# Mutational analysis of a minibinder against a streptococcal TIR domain-containing protein

The target is a TIR domain-containing protein from *Streptococcus*.

Target sequence: MRLYLSKHQDRHQSLIETLDAYGIAYELVDFEQLKKEDVLEWMRLSPDCFAFLTPTCLIYKRRDNLPFSRFLDIIWDNRARSLRLPLIVDKGHVYPDVTLEDLRTFLPRELKAEKRQALKALLSV

Starting binder sequence: GREEEIRRLERAVEILREITATLIDEAAEAISNGDGAAEDEFYSELLGSDGVYLRVKRRLAELRA

In silico complex, binder last:
């Protein structure tokens, strides 16, 4: 698993703390460490290959006669605003705009069952 | 039946994953080679494949509701 942070990394501390609490192994990628090759890899991994782009950036996808190389340049040159970060890559899948709720999908199955049962017990009181 | 349609569409999603990965690789290679005609061809195919996937995803959501 890799977690890609936005340039506002302070806003994502709760995601990091939650992954650590779940005992999930992951590699952290700061915004300054992001490479153009990472963006191409996200495109490769999903049949919705532009899902990680913000709506403002997506308008260039449909511009007449805009070559793909120029669309890539627009995405990369504006990466502070063009990419839906924070983003997780895990087991060949891309999860843009990750929230705390989304992190439940990465919890090991046995732990999910235990946490669900603990929550049921609390709500039954 | 509904279950058979879900399985067919799930297989279609996996095929679309492979097509997308191939089209991205070919487009990136065309860019690296300065081959504008190939770049435009693969990008056109990529945009078409993206549209097909969105329709498949919508149908799967309807069947699983």
């Amino acid at each position: 698993m890799r977690l890609y942070l936005s340039k506002h990394q302070d806003r994502h501390q709760s995601l990091i703390e939650t992954l650590d609490a779940y005992g999930i192994a992951y590699e952290l990628v700061d915004f300054e460490q992001l490479k153009k090759e990472d963006v191409l890899e996200w495109m490769r991994l999903s049949p919705d290959c532009f899902a990680f782009l913000t709506p403002t950036c997506l308008i260039y996808k449909r511009r007449d006669n805009l070559p793909f190389s120029r669309f890539l340049d627009i995405i990369w040159d504006n990466r502070a605003r063009s990419l839906r970060l924070p983003l997780i890559v895990d087991k060949g899948h891309v999860y843009p705009d990750v929230t705390l709720e989304d992190l439940r999908t990465f919890l090991p199955r046995e732990l999910k069952a235990e946490k669900r049962q603990a929550l049921k017990a609390l709500l039954s009181v | 039946g509904r279950e058979e349609e879900i399985r067919r569409l799930e297989r279609a999603v996996e095929i679309l994953r492979e097509i997308t990965a191939t089209l991205i690789d070919e487009a990136a290679e065309a860019i690296s080679n300065g081959d504008g005609a190939a770049e435009d061809e693969f990008y056109s195919e990529l945009l078409g494949s993206d549209g097909v996937y969105l329709r498949v995803k919508r149908r799967l959501a309807e069947l699983r509701a």

All structures and binding effects described here are computed predictions, not experimental findings.

## Contacts along the two binder helices

The first variant is Val13Ile+Glu39Lys. Binder Val13 grazes target Pro47, while binder Glu39 hydrogen-bonds to the backbone of target Phe68 and Ser69 and to the Ser69 side chain. When these mutations are introduced, the predicted complex is far weaker, and the starting design remains the incumbent. No reliable pose emerges. A lysine side chain cannot accept hydrogen bonds, which may explain the loss, although neither mutation is isolated.

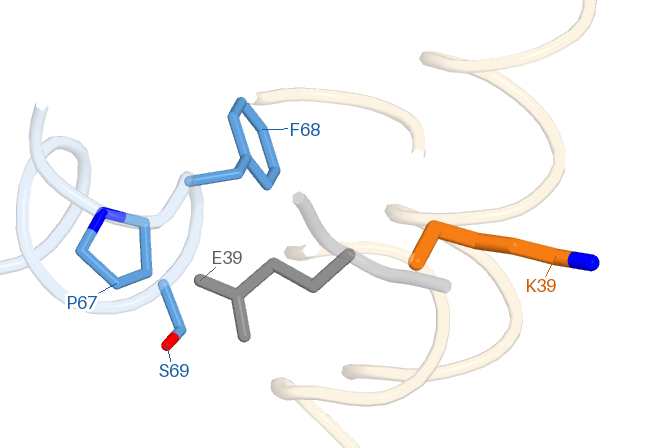
Glu39Lys beside target Pro67, Phe68 and Ser69, with the old side chain in gray, the new one in orange and target residues in blue. The close-ups each come from a single predicted structure, whose polar contacts are dashed; a bond that most other predictions lack is treated as absent in the text.

Ile31Tyr+Leu47Asp replaces binder residues that rest against target Ser69 and Lys61, respectively. The pair probably leaves the binder attached far less tightly in the model and is discarded. The binder cannot be placed with confidence, perhaps because of added bulk at position 31 or charge at hydrophobic position 47.

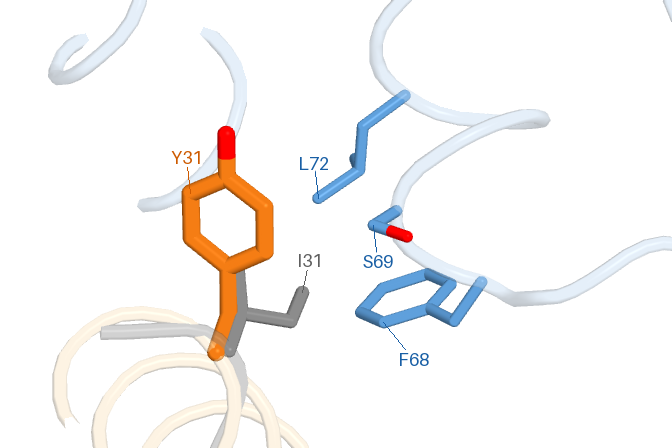
Ile31Tyr, overlaid on the earlier design's pose, with target Phe68, Ser69 and Leu72.

Leu54Met alters a binder residue in marginal contact with target Asp48. After this mutation, the predicted affinity is far lower, so leucine stays. No dependable binding arrangement is found, and so slight an original contact does not explain the result.

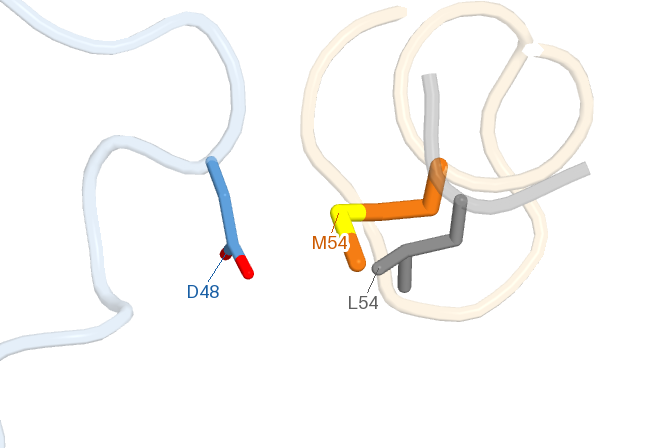
Leu54Met, overlaid on the earlier design's pose, with target Asp48.

Ala27Leu enlarges a side chain in the binder's first helix that lies against target Phe68. This variant is expected to bind more tightly than the incumbent, and replaces it. Leu27 keeps the same partner and plausibly covers more of its aromatic ring. Elsewhere, binder Ile24 reaches target Leu40, binder Asp50 meets target Phe50, and binder Lys57 forms a salt bridge with target Asp48.

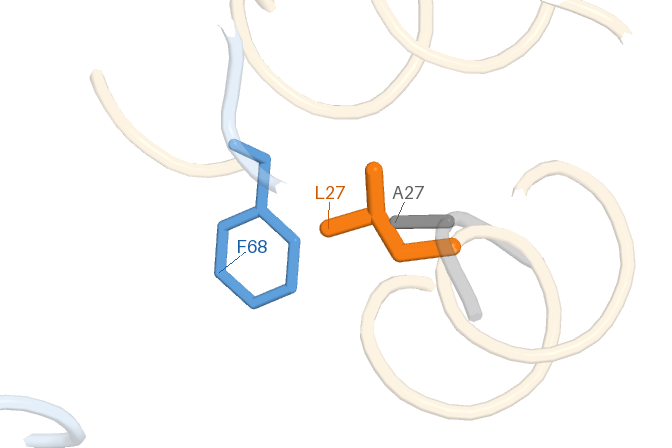
Ala27Leu beside target Phe68.

## Polar contacts around target Ser69, Asp48 and Arg44

Glu39Asp shortens the binder side chain that hydrogen-bonds to target Phe68 and Ser69. When it is introduced, the modelled complex is far weaker, and glutamate is retained. The variant has no trustworthy pose. Because the charge is unchanged, reach is the likely issue: aspartate is shorter by a methylene group and may fail to span the gap to the target backbone.

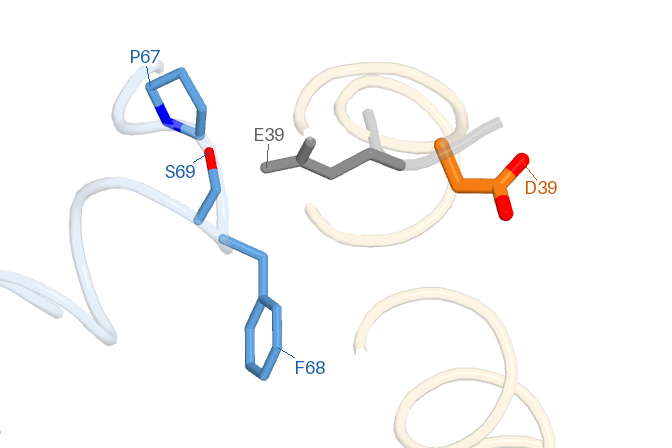
Glu39Asp with target Pro67, Phe68 and Ser69.

Arg17Glu+Glu39Gln changes that same glutamate together with binder Arg17, which touches target Pro47 and hydrogen-bonds to the backbone of target Leu45 and Gly92. The pair is predicted to leave the binder less tightly bound and is not adopted. Gln39 preserves the hydrogen bonds of glutamate, consistent with its similar length, whereas Glu17 keeps only the proline contact. Loss of the arginine's hydrogen bonds is a plausible cause, though neutralizing position 39 may contribute.

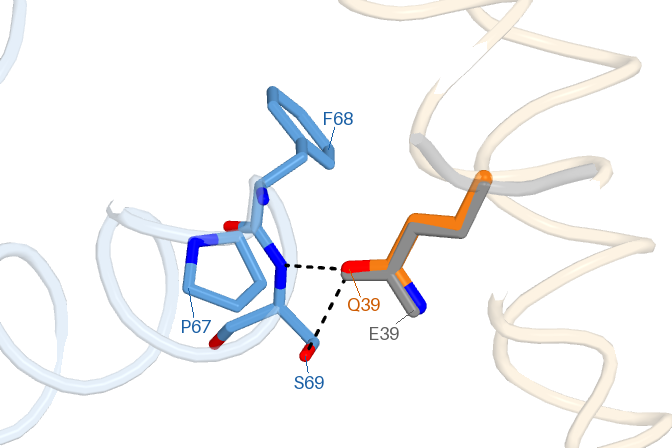
Glu39Gln with target Pro67, Phe68 and Ser69.

In Thr22Ile+Asp50Arg, the original threonine has no stable target contact, while the aspartate touches target Phe50, pairs with target Lys61 and lies near the like-charged target Asp48. After these mutations, the computed affinity is higher, and the variant becomes the incumbent. Ile22 stays off the interface. Arg50 retains the Phe50 contact and forms a salt bridge with Asp48, although it now shares the charge of nearby Lys61.

Target Arg62 also gains a salt bridge from binder Asp40, packing from binder Tyr43 and a hydrogen bond from binder Ser44, while some packing against target Cys49, Phe50 and Ser69 is lost. Relief of repulsion at Asp48 may underlie the gain, but the two mutations are not separated.

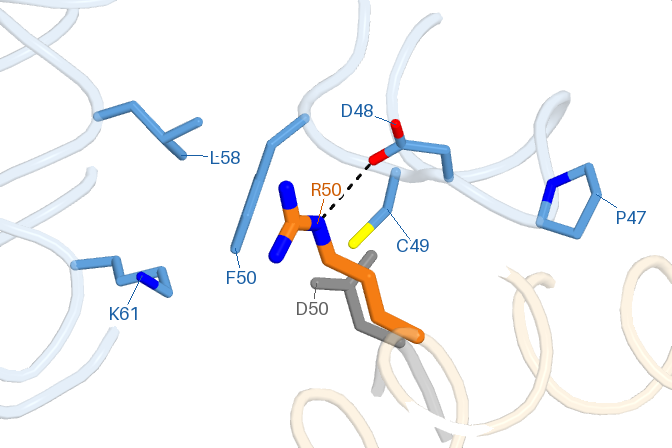
Asp50Arg among target Pro47, Asp48, Cys49, Phe50, Leu58 and Lys61.

Asp25Ser+Ile31Ala trims two binder residues, the first salt-bridged to target Arg44 and the second resting on target Phe68 and Ser69. The variant is expected to bind less tightly than the incumbent and is set aside. Ser25 only brushes Arg44, and Ala31 scarcely reaches Ser69. A new contact between binder Ile24 and target Phe68 apparently cannot offset the combined loss of charge pairing and packing.

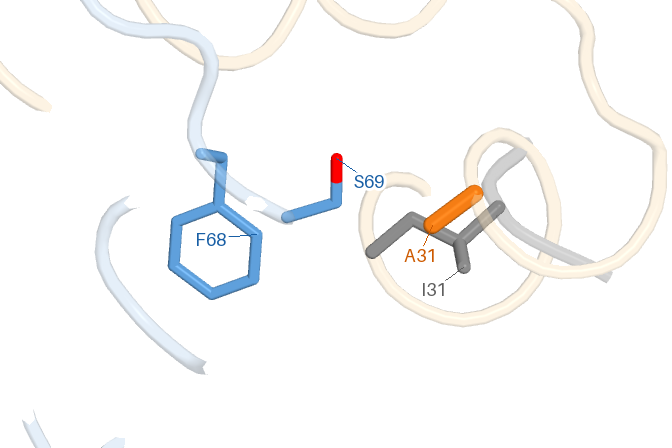
Ile31Ala with target Phe68 and Ser69.

## The second binder helix and the target loops

Glu39Arg+Tyr43Phe alters the binder's hydrogen-bonding partner for target Phe68 and Ser69, along with a tyrosine that bonds to the backbone of target Lys61 and lies against target Lys61, Arg62, Pro67 and Phe68. When both are introduced, the predicted complex is far weaker, and the incumbent stands. Arg39 bonds only to the Ser69 side chain, Phe43 touches only Pro67 and Phe68, and binder Asp40 and Ser44 release target Arg62. Each mutation removes hydrogen bonding to the target backbone, so either could be responsible.

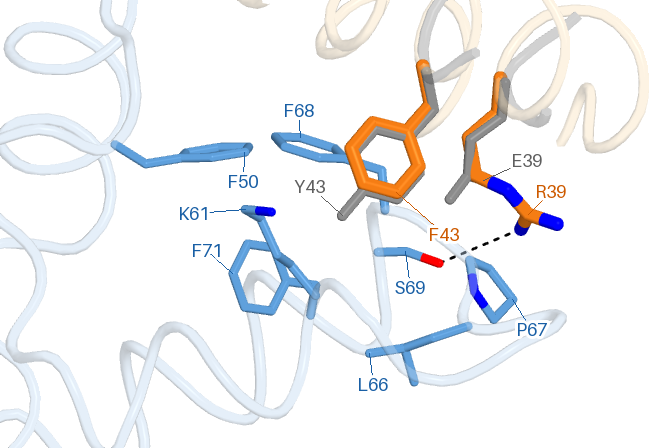
Glu39Arg+Tyr43Phe with target Phe50, Lys61, Leu66, Pro67, Phe68, Ser69 and Phe71.

Leu54Met is now made in the current incumbent, where binder Leu54 still grazes target Asp48. It probably leaves the modelled binding about as tight and is not carried forward. Met54 settles against Asp48, and binder Glu39 regains packing with target Ser69. The contrast with its effect on the starting design suggests that tolerance of a mutation depends on the rest of the interface.

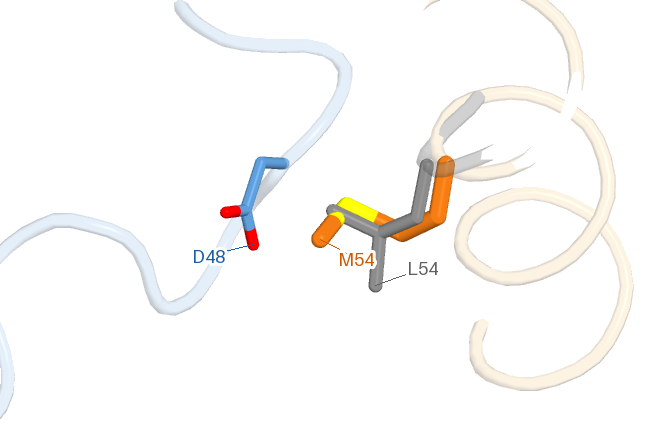
Leu54Met beside target Asp48.

Tyr43Arg+Ser44Asn replaces the binder tyrosine spanning target Lys61, Arg62, Pro67 and Phe68, and the serine bonded to Arg62. After these mutations, the predicted affinity is far lower, and both are rejected. Neither new residue holds a lasting target contact, and binder Asp40 and Leu47 also lose Arg62. Exchanging an aromatic ring for a positive charge near two basic target residues is likely unfavorable, although Asn44 may share the responsibility.

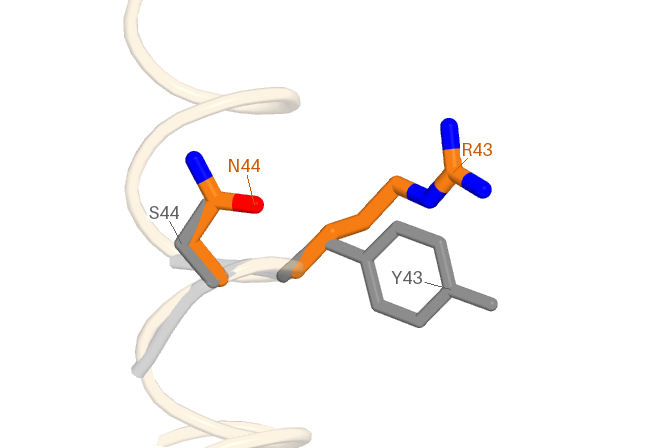
Tyr43Arg+Ser44Asn, with the old binder overlaid on the new pose and no target residue close enough to draw.

Leu16Tyr+Thr20Asp concerns the binder surface facing target Pro47, which Leu16 skims and Thr20 contacts more fully. The variant is expected to bind far less tightly than the incumbent and is dropped. Tyr16 finds no stable partner, Asp20 hardly reaches the proline, and binder Asp40 and Tyr43 lose interactions around target Lys61 and Arg62. One possible cause is the cost of stripping water from a carboxylate beside a nonpolar ring.

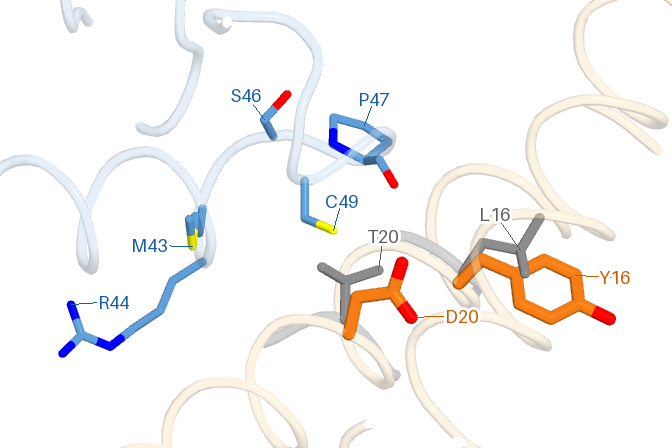
Leu16Tyr+Thr20Asp with target Met43, Arg44, Ser46, Pro47 and Cys49.

## Around target Asp48 and Phe50

Glu45Gln neutralizes a binder residue with no persistent target contact. When it is introduced, the computed complex is tighter, and this variant becomes the incumbent. Gln45 likewise has no steady partner, so the contacts do not explain the gain. A longer-range electrostatic effect is possible.

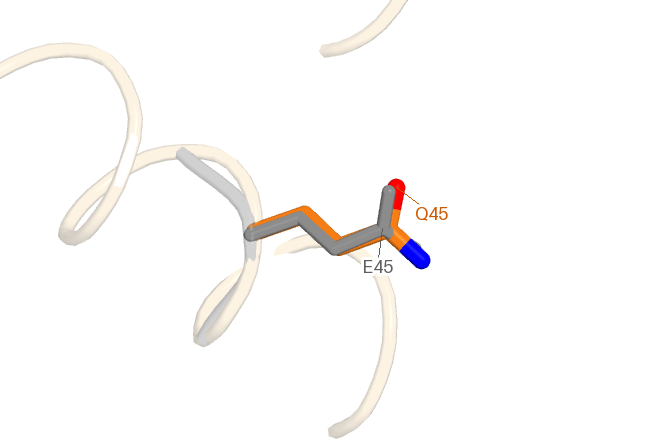
Glu45Gln, with no target residue near enough to be shown.

Ile22Thr+Arg50Tyr restores threonine at a noncontacting binder position and replaces the arginine that touches target Phe50 and pairs with target Asp48. The mutations are predicted to leave binding about as tight, and the incumbent is kept. Tyr50 lies against target Phe50 and Lys61. Binder Lys57 takes up the salt bridge to Asp48 and binder Thr20 regains target Cys49, while binder Asp40 and Ser44 lose target Arg62. Arginine thus seems dispensable, and its earlier benefit may have come largely from displacing aspartate.

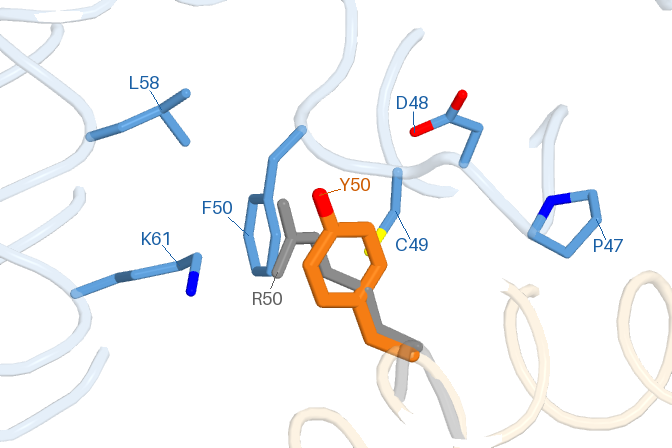
Arg50Tyr among target Pro47, Asp48, Cys49, Phe50, Leu58 and Lys61.

Leu54Phe places an aromatic ring where the binder lightly touches target Asp48. After this mutation, the predicted affinity is essentially unchanged, and leucine remains. Phe54 makes fuller contact with Asp48, but binder Leu47 loses target Lys61. Extra nonpolar surface against a charged residue seems to offer little.

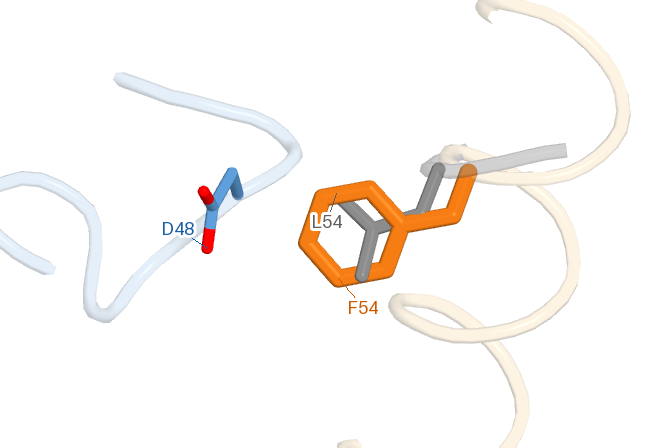
Leu54Phe beside target Asp48.

## The first binder helix and neighboring packing

Ile31Leu shifts the branch point of a binder side chain resting on target Phe68 and Ser69. The variant is expected to bind about as well as the incumbent and does not displace it. Leu31 keeps both partners and binder Glu39 adds packing with Phe68, while binder Asp40 and Tyr43 lose contacts around target Lys61 and Arg62. Either aliphatic shape appears adequate here.

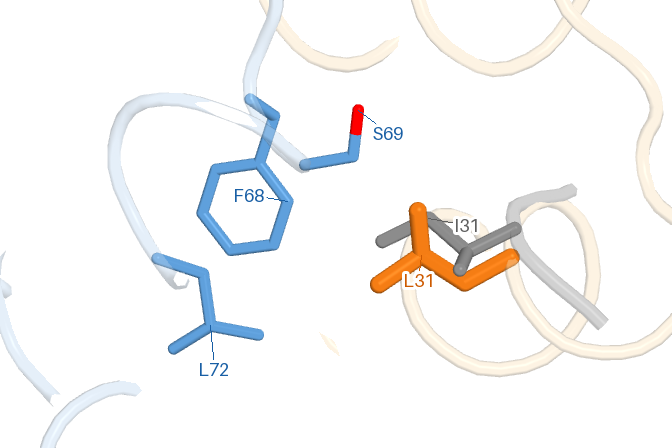
Ile31Leu with target Phe68, Ser69 and Leu72.

Asp25Glu+Leu47Met changes the binder's salt-bridge partner for target Arg44 and a leucine touching target Phe50, Lys61 and Arg62. When the pair is introduced, the modelled complex is about as strong, and neither mutation is retained. Glu25 maintains the salt bridge, whereas Met47 keeps only Phe50. Binder Arg17 gains contacts with target Gly92 and His93 as binder Asp40 and Tyr43 lose interactions with Arg62 and Lys61. Conserving charge and hydrophobicity probably limits the net effect.

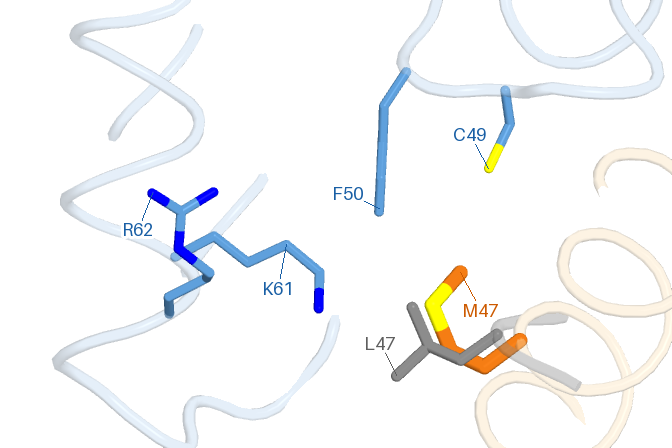
Leu47Met with target Cys49, Phe50, Lys61 and Arg62.

Thr20Leu enlarges a binder residue seated against target Pro47. It is predicted to leave the binder less tightly bound, so threonine stays. Despite its size, Leu20 makes only glancing contact with the proline, suggesting that a compact fit matters more here than hydrophobicity.

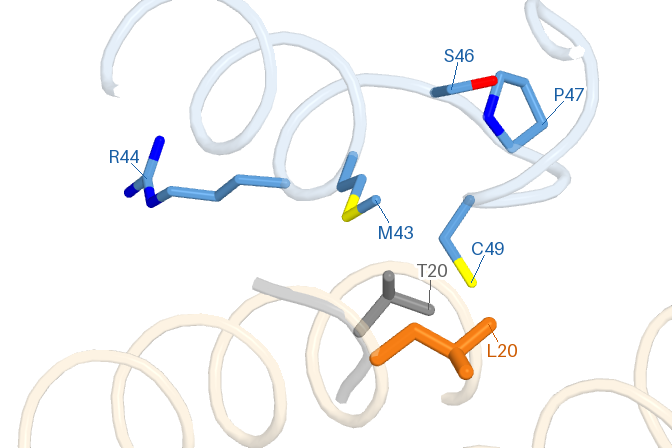
Thr20Leu with target Met43, Arg44, Ser46, Pro47 and Cys49.

Leu27Phe replaces the binder leucine lying against target Phe68. After this mutation, the computed affinity is lower, and the incumbent is unchanged. Phe27 still meets Phe68, but binder Ile31 loses that contact and binder Glu39 loses its hydrogen bonds to the target backbone. The rigid ring may hold this target segment away from its other partners.

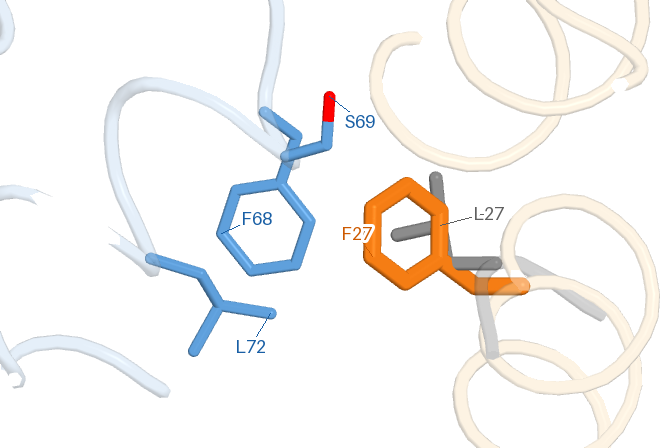
Leu27Phe with target Phe68, Ser69 and Leu72.

## The interface as a whole

The best design overall carries Thr22Ile+Ala27Leu+Glu45Gln+Asp50Arg. It is predicted to bind far better than the starting design, with a confidently modelled interface.

Final binder sequence: GREEEIRRLERAVEILREITAILIDELAEAISNGDGAAEDEFYSQLLGSRGVYLRVKRRLAELRA

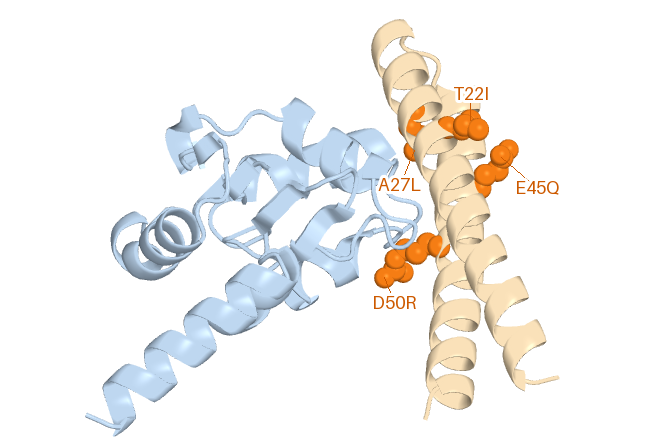
The final complex, with the target in pale blue, the binder in pale orange and side chains that differ from the start as orange spheres.

Around target Phe68 and Ser69, the predictions favor medium-sized aliphatic residues beside a long hydrogen-bond acceptor: leucine at binder position 27, isoleucine or leucine at 31, and glutamate at 39. Binder Tyr43 links this patch to target Lys61 and Arg62 through its ring and hydroxyl, supported by a hydrophobic residue at binder position 47. The bonds from binder Asp40 and Ser44 to Arg62 appear more expendable.

Across target Arg44 to Phe50, the favored binder has arginine at 17 to donate hydrogen bonds to the backbone, compact threonine at 20, an acid at 25, and arginine or tyrosine at 50. Binder Ala21, Ile24, Leu46 and Tyr53 provide packing that is never varied. Away from direct contact, glutamine is preferred to glutamate at binder position 45.

Single mutations of the binder argue against shortening Glu39, placing leucine at 20, or using alanine or phenylalanine at 27, and show no predicted benefit from methionine or phenylalanine at 54. With less certainty, because the mutations come in pairs, the predictions also disfavor positive charge at 39 or 43, acids at 17, 20 or 47, tyrosine at 31, and small side chains at 25 and 31.